How can a small protein grip a helical surface that offers a little grease, a lot of charge of both signs, and one exposed aromatic ring? Nonpolar side chains need nonpolar partners, while charged groups pay a price when buried without a partner. The target here is an XRE family transcriptional regulator from Bacillaceae, and the binder is a nanobody, a single antibody domain that reaches out with loops called CDRs. Every structure here is modelled, and every statement about binding is a computer's forecast, not a laboratory result.

Target sequence: MANYIESKLYNVVIGIKIRKLRTERKWTQEELAFRAGMDVTYISDLENGKRNPTNITMKAVAEALEIEYNEIYPTPEEIKEYN

Starting nanobody: EVQLVESGGGLVQPGGSLRLSCAASGRTSSIDILAWFRQAPGQEREFVAGILINYDLPLYADSVRGRFTNSRDNSKNTLYLQMNSLRAEDTAVYYCAARLPGFIFLTRNPKVYAYWGQGTLVTVSS

Predicted complex (target, then binder):
């Protein structure tokens, strides 16, 4: 029960971070999807915390955003903000 | 512009319950957190409870976790705070507040909340 809530929280924080990085660049979700080689619905679901992405997915998004792979993953401090 | 109007405050005995309401109007689609803060005399405003709107994710201060419950009526843009097992230290003016997107941190810090209601007084007294 508690671990389910924490797993949802992990994916929510991933979504918040990706949305922030995308909007800082003034990109639409379609633009990020194109750059990452993904469907726009998948990007939307990812940003809304509705997906548990694979490492391959996260690498593709990080490359599209032109950031280091680790920057997308939540830190403990970020998780605590939403717990 | 967002307008927030609280209601439901009152006088209650320790152990009692109250339900607060916060009606949000205006450009509410831009809000990322809708929250309750409270302020007792001589103290700073402190975070009580909130909800991360797009994720339906509730947030609670440790002091109220298990006693207070957020809920929303999506059709009315209304946030509720059900307060159970009330204690004297819960006495305060309760404010509804809205945070706009652009922050990852400071979810419980009143300085990043752009819109505030007028407050509703809750008094818990024997």
């Amino acid at each position: 029960m508690a671990n389910y809530i924490e797993s949802k929280l992990y994916n929510v924080v991933i979504g918040i971070k990706i949305r922030k990085l995308r909007t800082e660049r003034k990109w639409t979700q379609e633009e990020l999807a194109f750059r990452a080689g993904m469907d726009v619905t998948y990007i939307s679901d990812l940003e809304n915390g509705k997906r548990n992405p694979t490492n391959i997915t996260m690498k593709a998004v990080a490359e599209a955003l032109e950031i280091e792979y680790n920057e997308i993953y939540p830190t403990p401090e970020e998780i605590k903000e939403y717990n | 512009e967002v307008q927030l109007v609280e209601s439901g405050g009152g006088l209650v005995q320790p152990g009692g319950s109250l339900r607060l309401s916060c009606a949000a109007s205006g450009r509410t689609s831009s809000i990322d957190i809708l929250a309750w803060f409270r302020q007792a005399p001589g103290q700073e405003r402190e975070f009580v409870a909130g909800i991360l709107i797009n994720y339906d994710l509730p947030l609670y201060a440790d002091s109220v976790r298990g006693r207070f419950t957020n809920s929303r009526d999506n059709s009315k843009n209304t946030l509720y705070l059900q307060m159970n097992s009330l204690r004297a230290e819960d006495t305060a003016v309760y404010y509804c507040a809205a945070r706009l997107p652009g922050f990852i941190f400071l979810t419980r810090n009143p300085k990043v909340y752009a819109y505030w209601g007028q407050g509703t007084l809750v008094t818990v007294s024997s």

Numbering runs sequentially along each chain. On the target, Leu9, Val12 and Ile16 supply the grease, Lys8, Lys17, Arg19 and Lys20 the positive charge, and Glu77, Glu78 and Glu81 the negative charge, with Tyr82 beside them. The binder meets this surface mainly with CDR2 and CDR3. Each candidate below is built from the reference, the best design so far, and replaces it only if it ranks better.

Phe105, in the binder's CDR3, packs against the target's Glu77, Glu78 and Glu81. What does the substitution F105I do, trading an aromatic ring for a smaller branched chain?

Prediction: the candidate ranks about level with the starting design, which stays the reference. Ile105 still packs on Glu78 and Glu81 but leaves Glu77, while neighbouring Ile104 gains packing on Ile16 and Lys17. Those gains may offset the loss, an inference from the contacts alone.

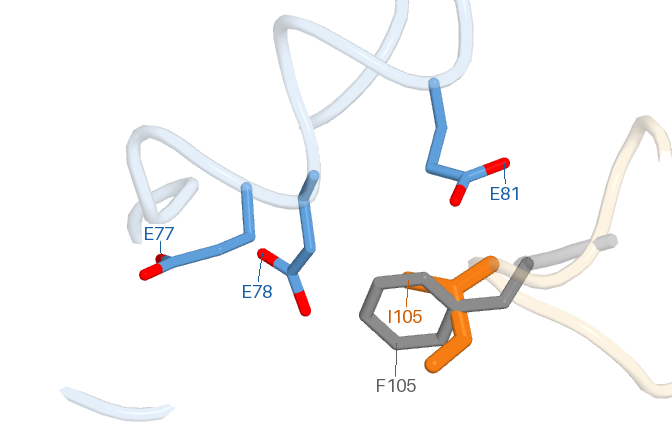
Close-up of F105I, with the old side chain in gray, the new one in orange and the target's Glu77, Glu78 and Glu81 in blue. Only one of the repeated predictions is pictured each time, with dashes for its possible hydrogen bonds; the text follows the consensus of the predictions, so the two can differ.

Tyr55 in CDR2 packs on the target's Val12, Ile16 and Asn48, and its side chain hydrogen-bonds to Arg19 and to the backbone of Glu47. Leu106 in CDR3 touches the target only through its own backbone, in a hydrogen bond to Glu81. What follows from Y55S/L106K?

Prediction: this is a better predicted binder, and both substitutions carry forward. Ser55 keeps packing on Val12 and gains a backbone hydrogen bond to Lys8, but gives up the other tyrosine contacts. Lys106 keeps the backbone bond to Glu81. A positive charge near the target's glutamates plausibly helps, yet the two changes arrive together and neither can be credited alone.

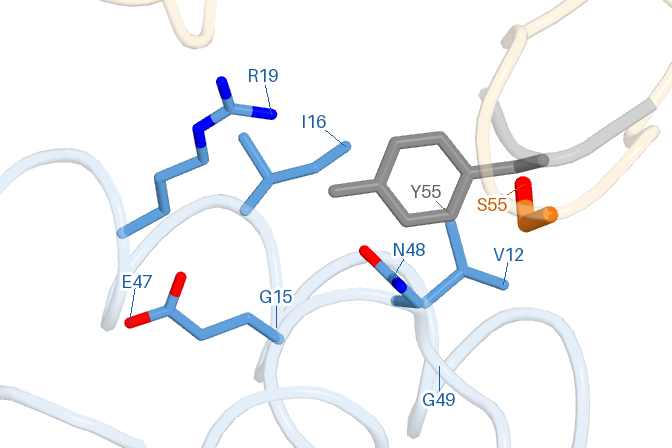
Close-up of Y55S, with the target's Val12, Gly15, Ile16, Arg19, Glu47, Asn48 and Gly49.

Phe103, also in CDR3, makes only marginal contact with the target's Ile16 and Tyr82. Does F103G, which removes the whole ring, matter?

Prediction: the candidate ranks better and becomes the reference. Gly103 only grazes Tyr82, but the surroundings change: the binder's Leu57 now packs on Val12 and Ile104 on Tyr82, while Arg99 loses a hydrogen bond to Tyr82. Removing a bulky, poorly used ring may let its neighbours settle closer.

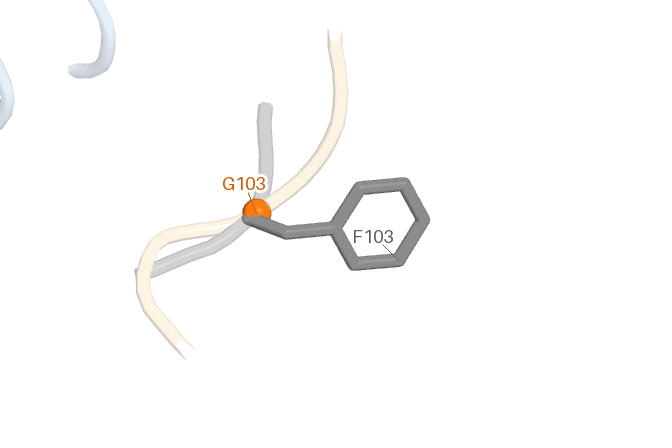
Close-up of F103G; no target residue lies close enough to be drawn.

What if position 103 receives a ring again, this time with a hydroxyl, while Phe105 becomes a flexible, unbranched chain? The candidate is G103Y/F105M. Gly103 grazes the target's Tyr82, and Phe105 packs on Glu77, Glu78 and Glu81.

Prediction: it ranks worse, so the reference stands. Met105 keeps all three glutamate contacts, and Tyr103 has only slight contact with Ile16 and Tyr82. Arg99 regains its hydrogen bond to Tyr82, but Leu57 loses Val12 and Ile104 loses Tyr82. Bulk at 103 is a likely cause, though the paired change prevents a firm assignment.

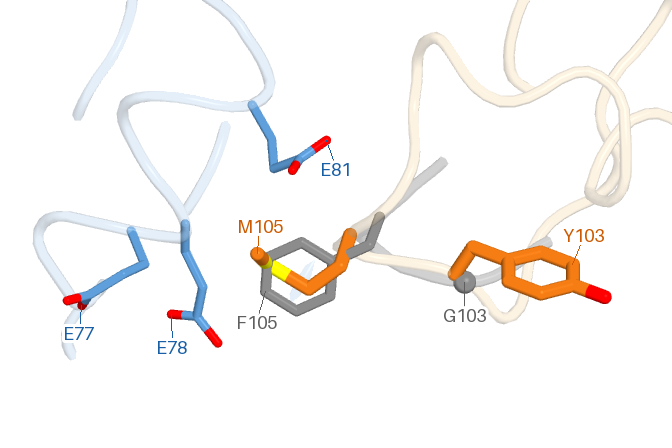
Close-up of G103Y/F105M, with the target's Glu77, Glu78 and Glu81.

Thr107 in CDR3 looks busy: it packs on the target's Glu81 and Tyr82, forms a backbone hydrogen bond to Glu81, and uses its side chain to hydrogen-bond to both the side chain and the backbone of Glu81. How much rests on that hydroxyl, if T107V removes it?

Prediction: very little changes in the ranking, and the reference stays. Val107 loses the side-chain hydrogen bonds but retains the backbone one and the packing on both residues. Valine is close to threonine in size, so the preserved packing may be enough.

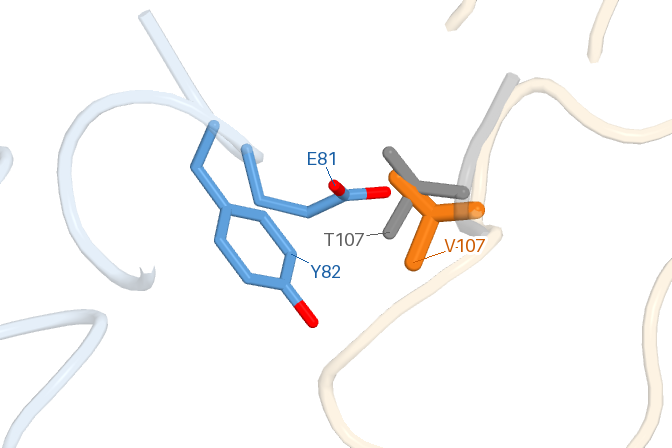
Close-up of T107V, with the target's Glu81 and Tyr82.

Leu57 in CDR2 packs on the target's Leu9, Val12 and Tyr82. Can L57Y, with a larger and partly polar side chain, serve this greasy patch?

Prediction: yes, this is a better predicted binder, and Tyr57 joins the reference. It packs on Lys8, Leu9 and Val12, giving up Tyr82, while Thr107 drops its side-chain hydrogen bond to the backbone of Glu81. A broad aromatic ring probably covers the nonpolar surface and the carbon chain of Lys8 well.

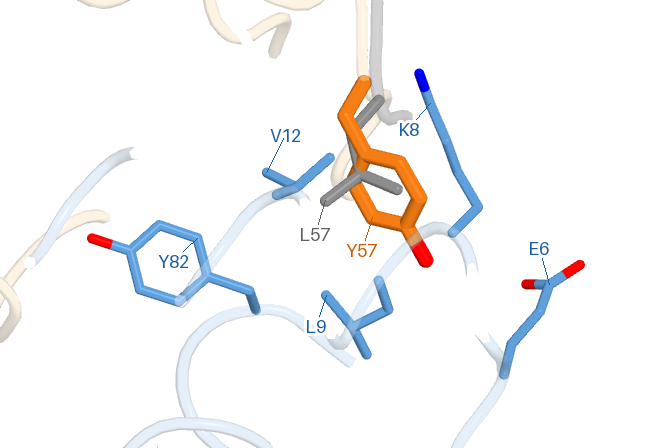
Close-up of L57Y, with the target's Glu6, Lys8, Leu9, Val12 and Tyr82.

Ile104 in CDR3 packs on the target's Lys17, Lys20, Glu78 and Tyr82 and makes a backbone hydrogen bond to Tyr82. Its neighbour Gly103 only skims Lys20 and Tyr82. What do two single-carbon changes, G103A/I104V, do here?

Prediction: the candidate ranks worse and is set aside. Val104 keeps Glu78, Tyr82 and the backbone bond but loses both lysines; Ala103 touches no more than glycine did, and Asn54 gains packing on Asn48. The contacts do not show which substitution is responsible.

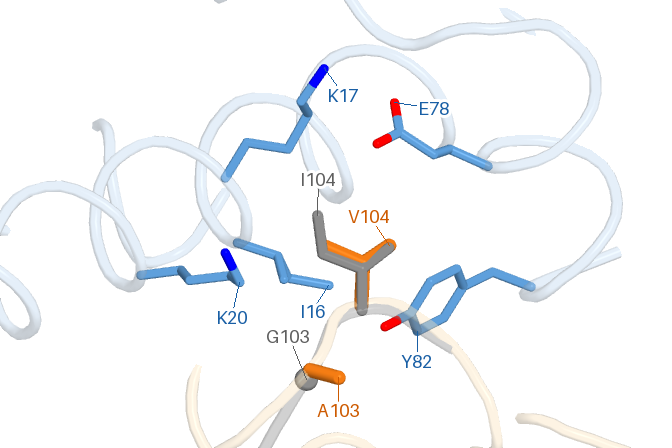
Close-up of G103A/I104V, with the target's Ile16, Lys17, Lys20, Glu78 and Tyr82.

Leu52 in CDR2 has a single partner, the target's Tyr82, on which it packs. How much can one contact be worth, if L52A trims the side chain to a methyl group?

Prediction: a great deal, since the candidate ranks far worse. Ala52 has no lasting contact with the target. The likely reason is size: alanine is too small to replace leucine's nonpolar packing on the tyrosine. The reference is unchanged.

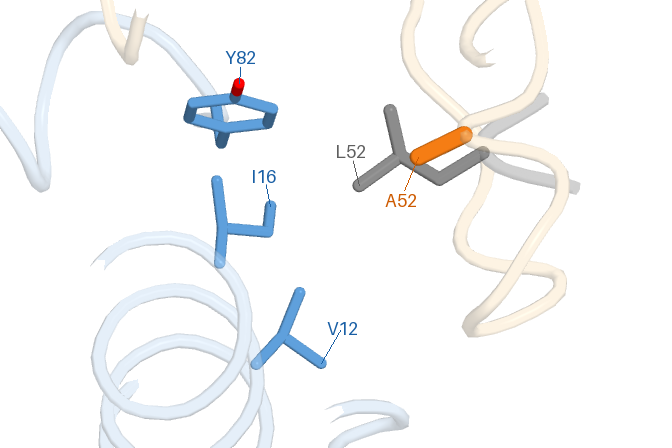
Close-up of L52A, with the target's Val12, Ile16 and Tyr82.

Now consider I104V by itself, with Gly103 left alone. Ile104 still packs on Lys17, Lys20, Glu78 and Tyr82, with its backbone bonded to Tyr82. Is the shorter branched chain sufficient?

Prediction: it ranks about the same, and the reference stays. Val104 packs on Val13, Ile16, Lys17, Glu78 and Tyr82 and keeps the backbone bond; Asn54 also packs on Asn48. New nonpolar neighbours may make up for losing Lys20. The earlier double change therefore probably suffered from Ala103, or from the combination, more than from valine itself.

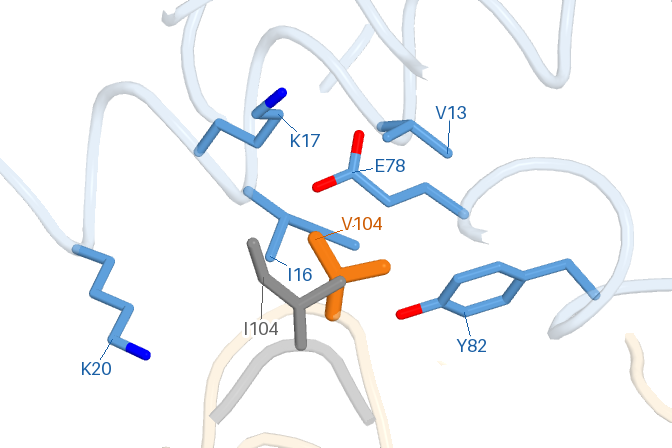
Close-up of I104V, with the target's Val13, Ile16, Lys17, Lys20, Glu78 and Tyr82.

Arg108 in CDR3 extends its side chain to hydrogen-bond with the backbone of the target's Asn83. Could R108Y, large and able to hydrogen-bond but uncharged, take over?

Prediction: no, it is a far poorer predicted binder. Tyr108 packs on Glu81, and the bond to Asn83 is gone. Losing a positive charge close to the target's glutamates likely adds to the damage. The reference keeps its arginine.

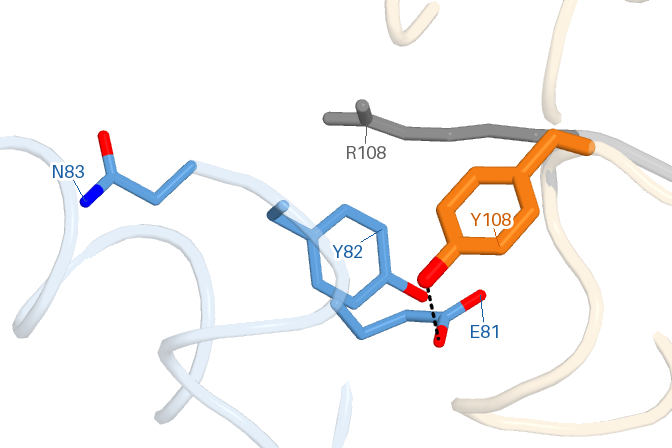
Close-up of R108Y, with the target's Glu81, Tyr82 and Asn83.

What if the charge at this position is reversed? R108D replaces the same arginine, and its bond to the Asn83 backbone, with a short acidic side chain.

Prediction: the candidate ranks far worse, and the reference holds. The model does not settle on a dependable placement, so there are no new contacts to interpret. Repulsion between aspartate and the nearby glutamates is a reasonable inference.

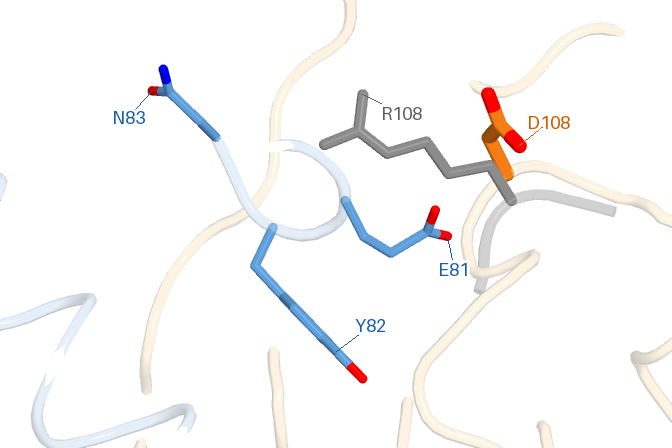
Close-up of R108D, with the target's Glu81, Tyr82 and Asn83.

Back at position 104, isoleucine packs on Lys17, Lys20, Glu78 and Tyr82 and makes its backbone bond to Tyr82. Does the site accept a small polar side chain, I104S?

Prediction: it ranks far worse, so isoleucine remains. Ser104 holds no stable contact with the target. Phe105 moves in to pack on Ile16 and Tyr82 and forms a backbone bond to Tyr82, but loses Glu77; Lys106 loses its backbone bond to Glu81, and Thr107 its packing there. Serine is probably too small and polar to anchor this part of the loop.

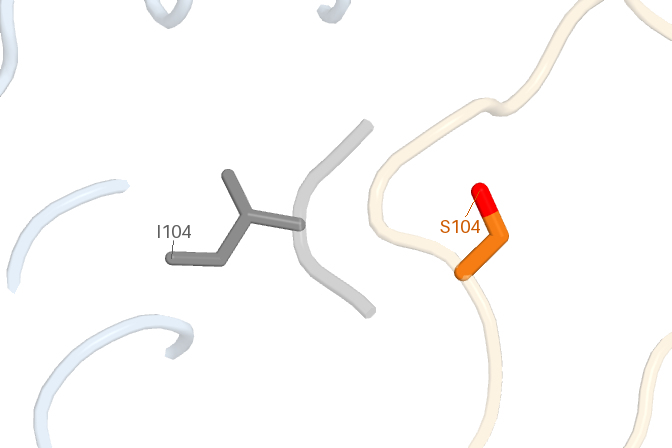
Close-up of I104S, with the old binder laid onto the new pose; no target residue is close enough to be drawn.

Leu52 packs on the target's Tyr82 in the reference. Where alanine removed most of the side chain, L52V removes just one carbon. Is that small enough to go unnoticed?

Prediction: it is not, for the candidate ranks worse, though the drop is smaller than with alanine. Val52 still packs on Tyr82. The shorter side chain presumably covers the ring less fully, so leucine is retained.

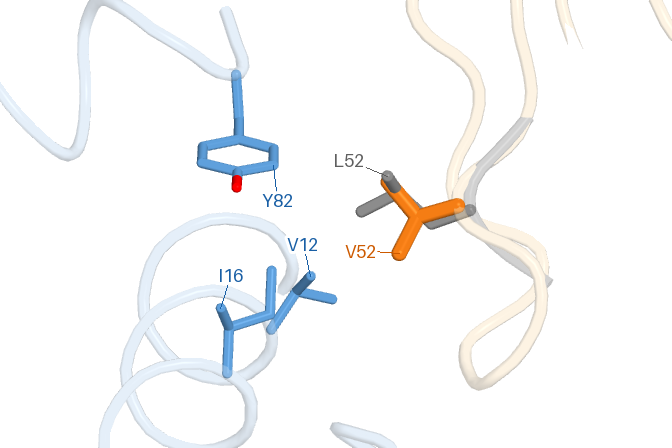
Close-up of L52V, with the target's Val12, Ile16 and Tyr82.

Tyr57 packs on the target's Lys8, Leu9 and Val12, and Arg108 hydrogen-bonds to the backbone of Asn83. What happens with Y57F/R108E, which removes a hydroxyl at one position and reverses a charge at the other?

Prediction: this is a far poorer predicted binder, and neither change is kept. No trustworthy placement emerges, so the new contacts cannot be read. Glutamate facing the target's own glutamates is the likelier culprit, given the similar fall with Asp108, but phenylalanine at 57 remains untested on its own.

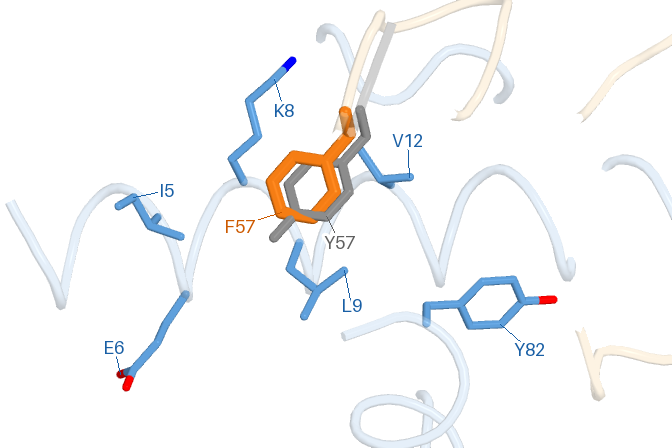
Close-up of Y57F, with the target's Ile5, Glu6, Lys8, Leu9, Val12 and Tyr82.

If isoleucine does well at 104, packing on Lys17, Lys20, Glu78 and Tyr82 with a backbone bond to Tyr82, would a much larger nonpolar group do more? The candidate is I104W.

Prediction: it ranks worse, and the reference stays. Trp104 packs on Arg19 and Lys20 and keeps the backbone bond. Around it, Phe105 shifts to Val13 and Ile16 and leaves Glu77 and Glu81, Ser55 loses Val12, and Asn54 packs on Asn48. The indole is probably too bulky for the loop to keep its earlier arrangement.

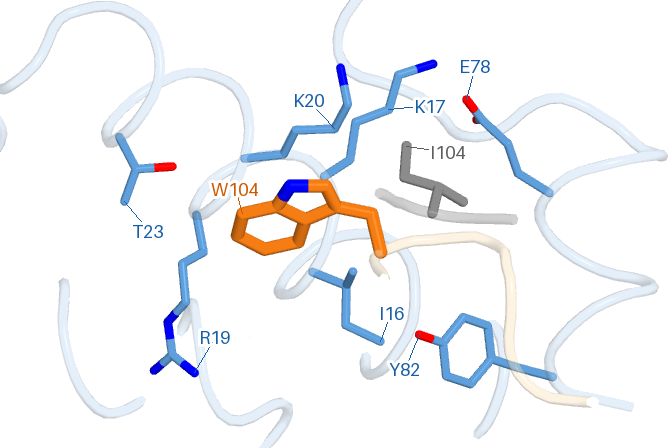
Close-up of I104W, with the target's Ile16, Lys17, Arg19, Lys20, Thr23, Glu78 and Tyr82.

Asn54, in CDR2, lies at the margin, with only light contact to the target's Arg19 and Asn48. Does N54L, a nonpolar side chain of similar length, improve matters?

Prediction: the ranking hardly moves, and asparagine stays. Leu54 does pack on Arg19 and Asn48, yet these are polar partners, which may explain why the extra contact brings no predicted advantage.

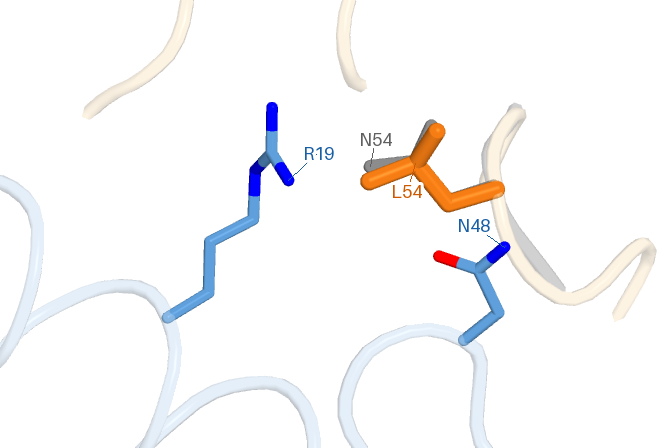
Close-up of N54L, with the target's Arg19 and Asn48.

And if the same side chain is removed altogether? N54G takes away what little touches Arg19 and Asn48.

Prediction: again the candidate is roughly equal to the reference, which is kept. Gly54 lies lightly against Asn48 and Lys50, and Ser55 now packs on Asn48. The original side chain apparently contributes little here.

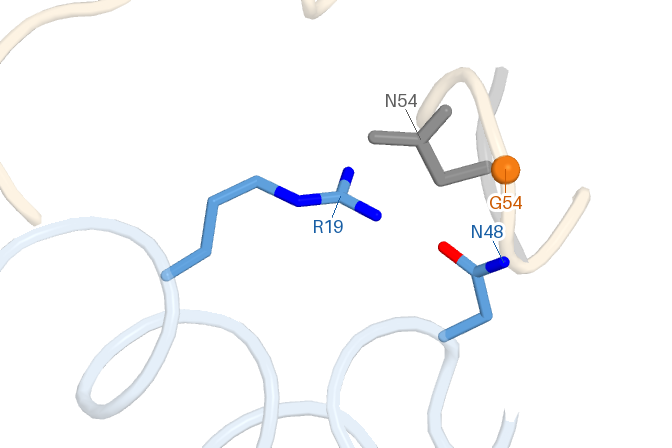
Close-up of N54G, with the target's Arg19 and Asn48.

Finally, take I104S/T107P. Ile104 packs on Lys17, Lys20, Glu78 and Tyr82 and has its backbone bond to Tyr82; Thr107 packs on Glu81 and Tyr82 and hydrogen-bonds to Glu81 through both backbone and side chain. What does the pair do?

Prediction: it ranks far worse, and the reference stands. Ser104 merely brushes Tyr82, and Pro107 keeps its packing but neither hydrogen bond. Phe105 turns to Ile16 and Lys17, losing Glu77 and Glu81; Lys106 loses its backbone bond to Glu81, while Asn54 packs on Asn48. Serine at 104 was already very costly alone, so proline's share cannot be determined.

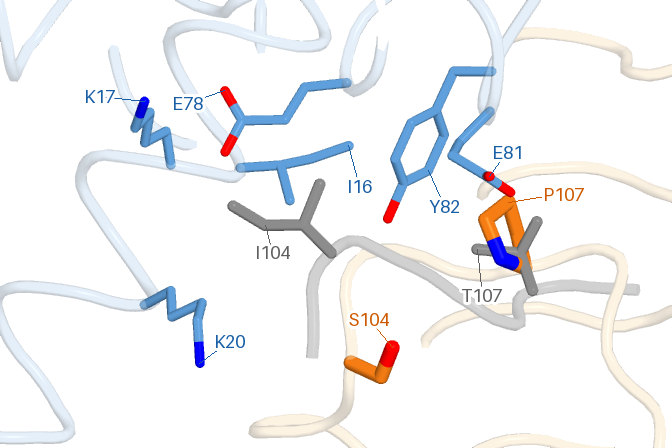
Close-up of I104S/T107P, with the target's Ile16, Lys17, Lys20, Glu78, Glu81 and Tyr82.

The overall best design is therefore the reference carrying Y55S/L106K, F103G and L57Y. It ranks far better than the starting nanobody, with moderate confidence in its modelled interface; whether it binds in reality is unknown.

Final nanobody: EVQLVESGGGLVQPGGSLRLSCAASGRTSSIDILAWFRQAPGQEREFVAGILINSDYPLYADSVRGRFTNSRDNSKNTLYLQMNSLRAEDTAVYYCAARLPGGIFKTRNPKVYAYWGQGTLVTVSS

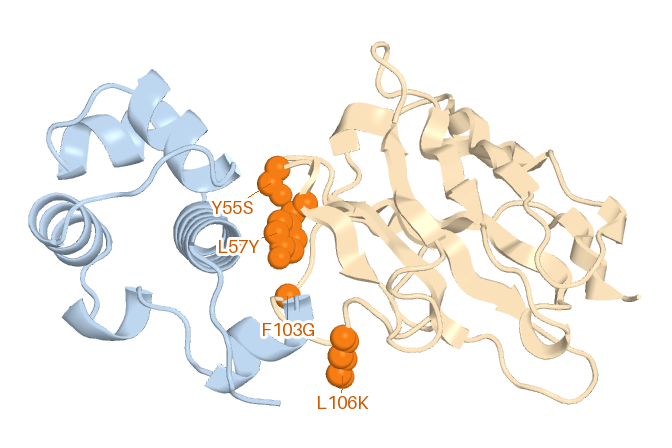
The whole final complex, target in pale blue and binder in pale orange, with the side chains that differ from the start shown as orange spheres.

What does this target want from a binder? The predictions favor a nonpolar side chain of the right size at two positions. At 52, leucine packs on Tyr82; valine is poorer and alanine far poorer. At 104, isoleucine and valine rank alike, whereas serine is too small and polar and tryptophan too large. At 57, tyrosine over Lys8, Leu9 and Val12 is favored over leucine.

Position 108 calls for arginine, which reaches the backbone of Asn83 close to the target's acidic patch. Neutral tyrosine and acidic aspartate both rank far worse there, and glutamate does so in a paired test. Near Glu77, Glu78 and Glu81, avoid adding negative charge. Lys106 suits that setting, but its benefit is not separated from that of Ser55.

At 103, glycine is favored over phenylalanine, and the paired tests with tyrosine and alanine hint that added bulk is unwelcome. Other positions are more forgiving: 54 accepts asparagine, leucine or glycine, 107 accepts threonine or valine, and in the starting design 105 accepted isoleucine in place of phenylalanine. The broader lesson is that a new contact is not automatically a gain. What the predictions reward is a side chain whose size and charge suit its neighbours without displacing the rest of the loop.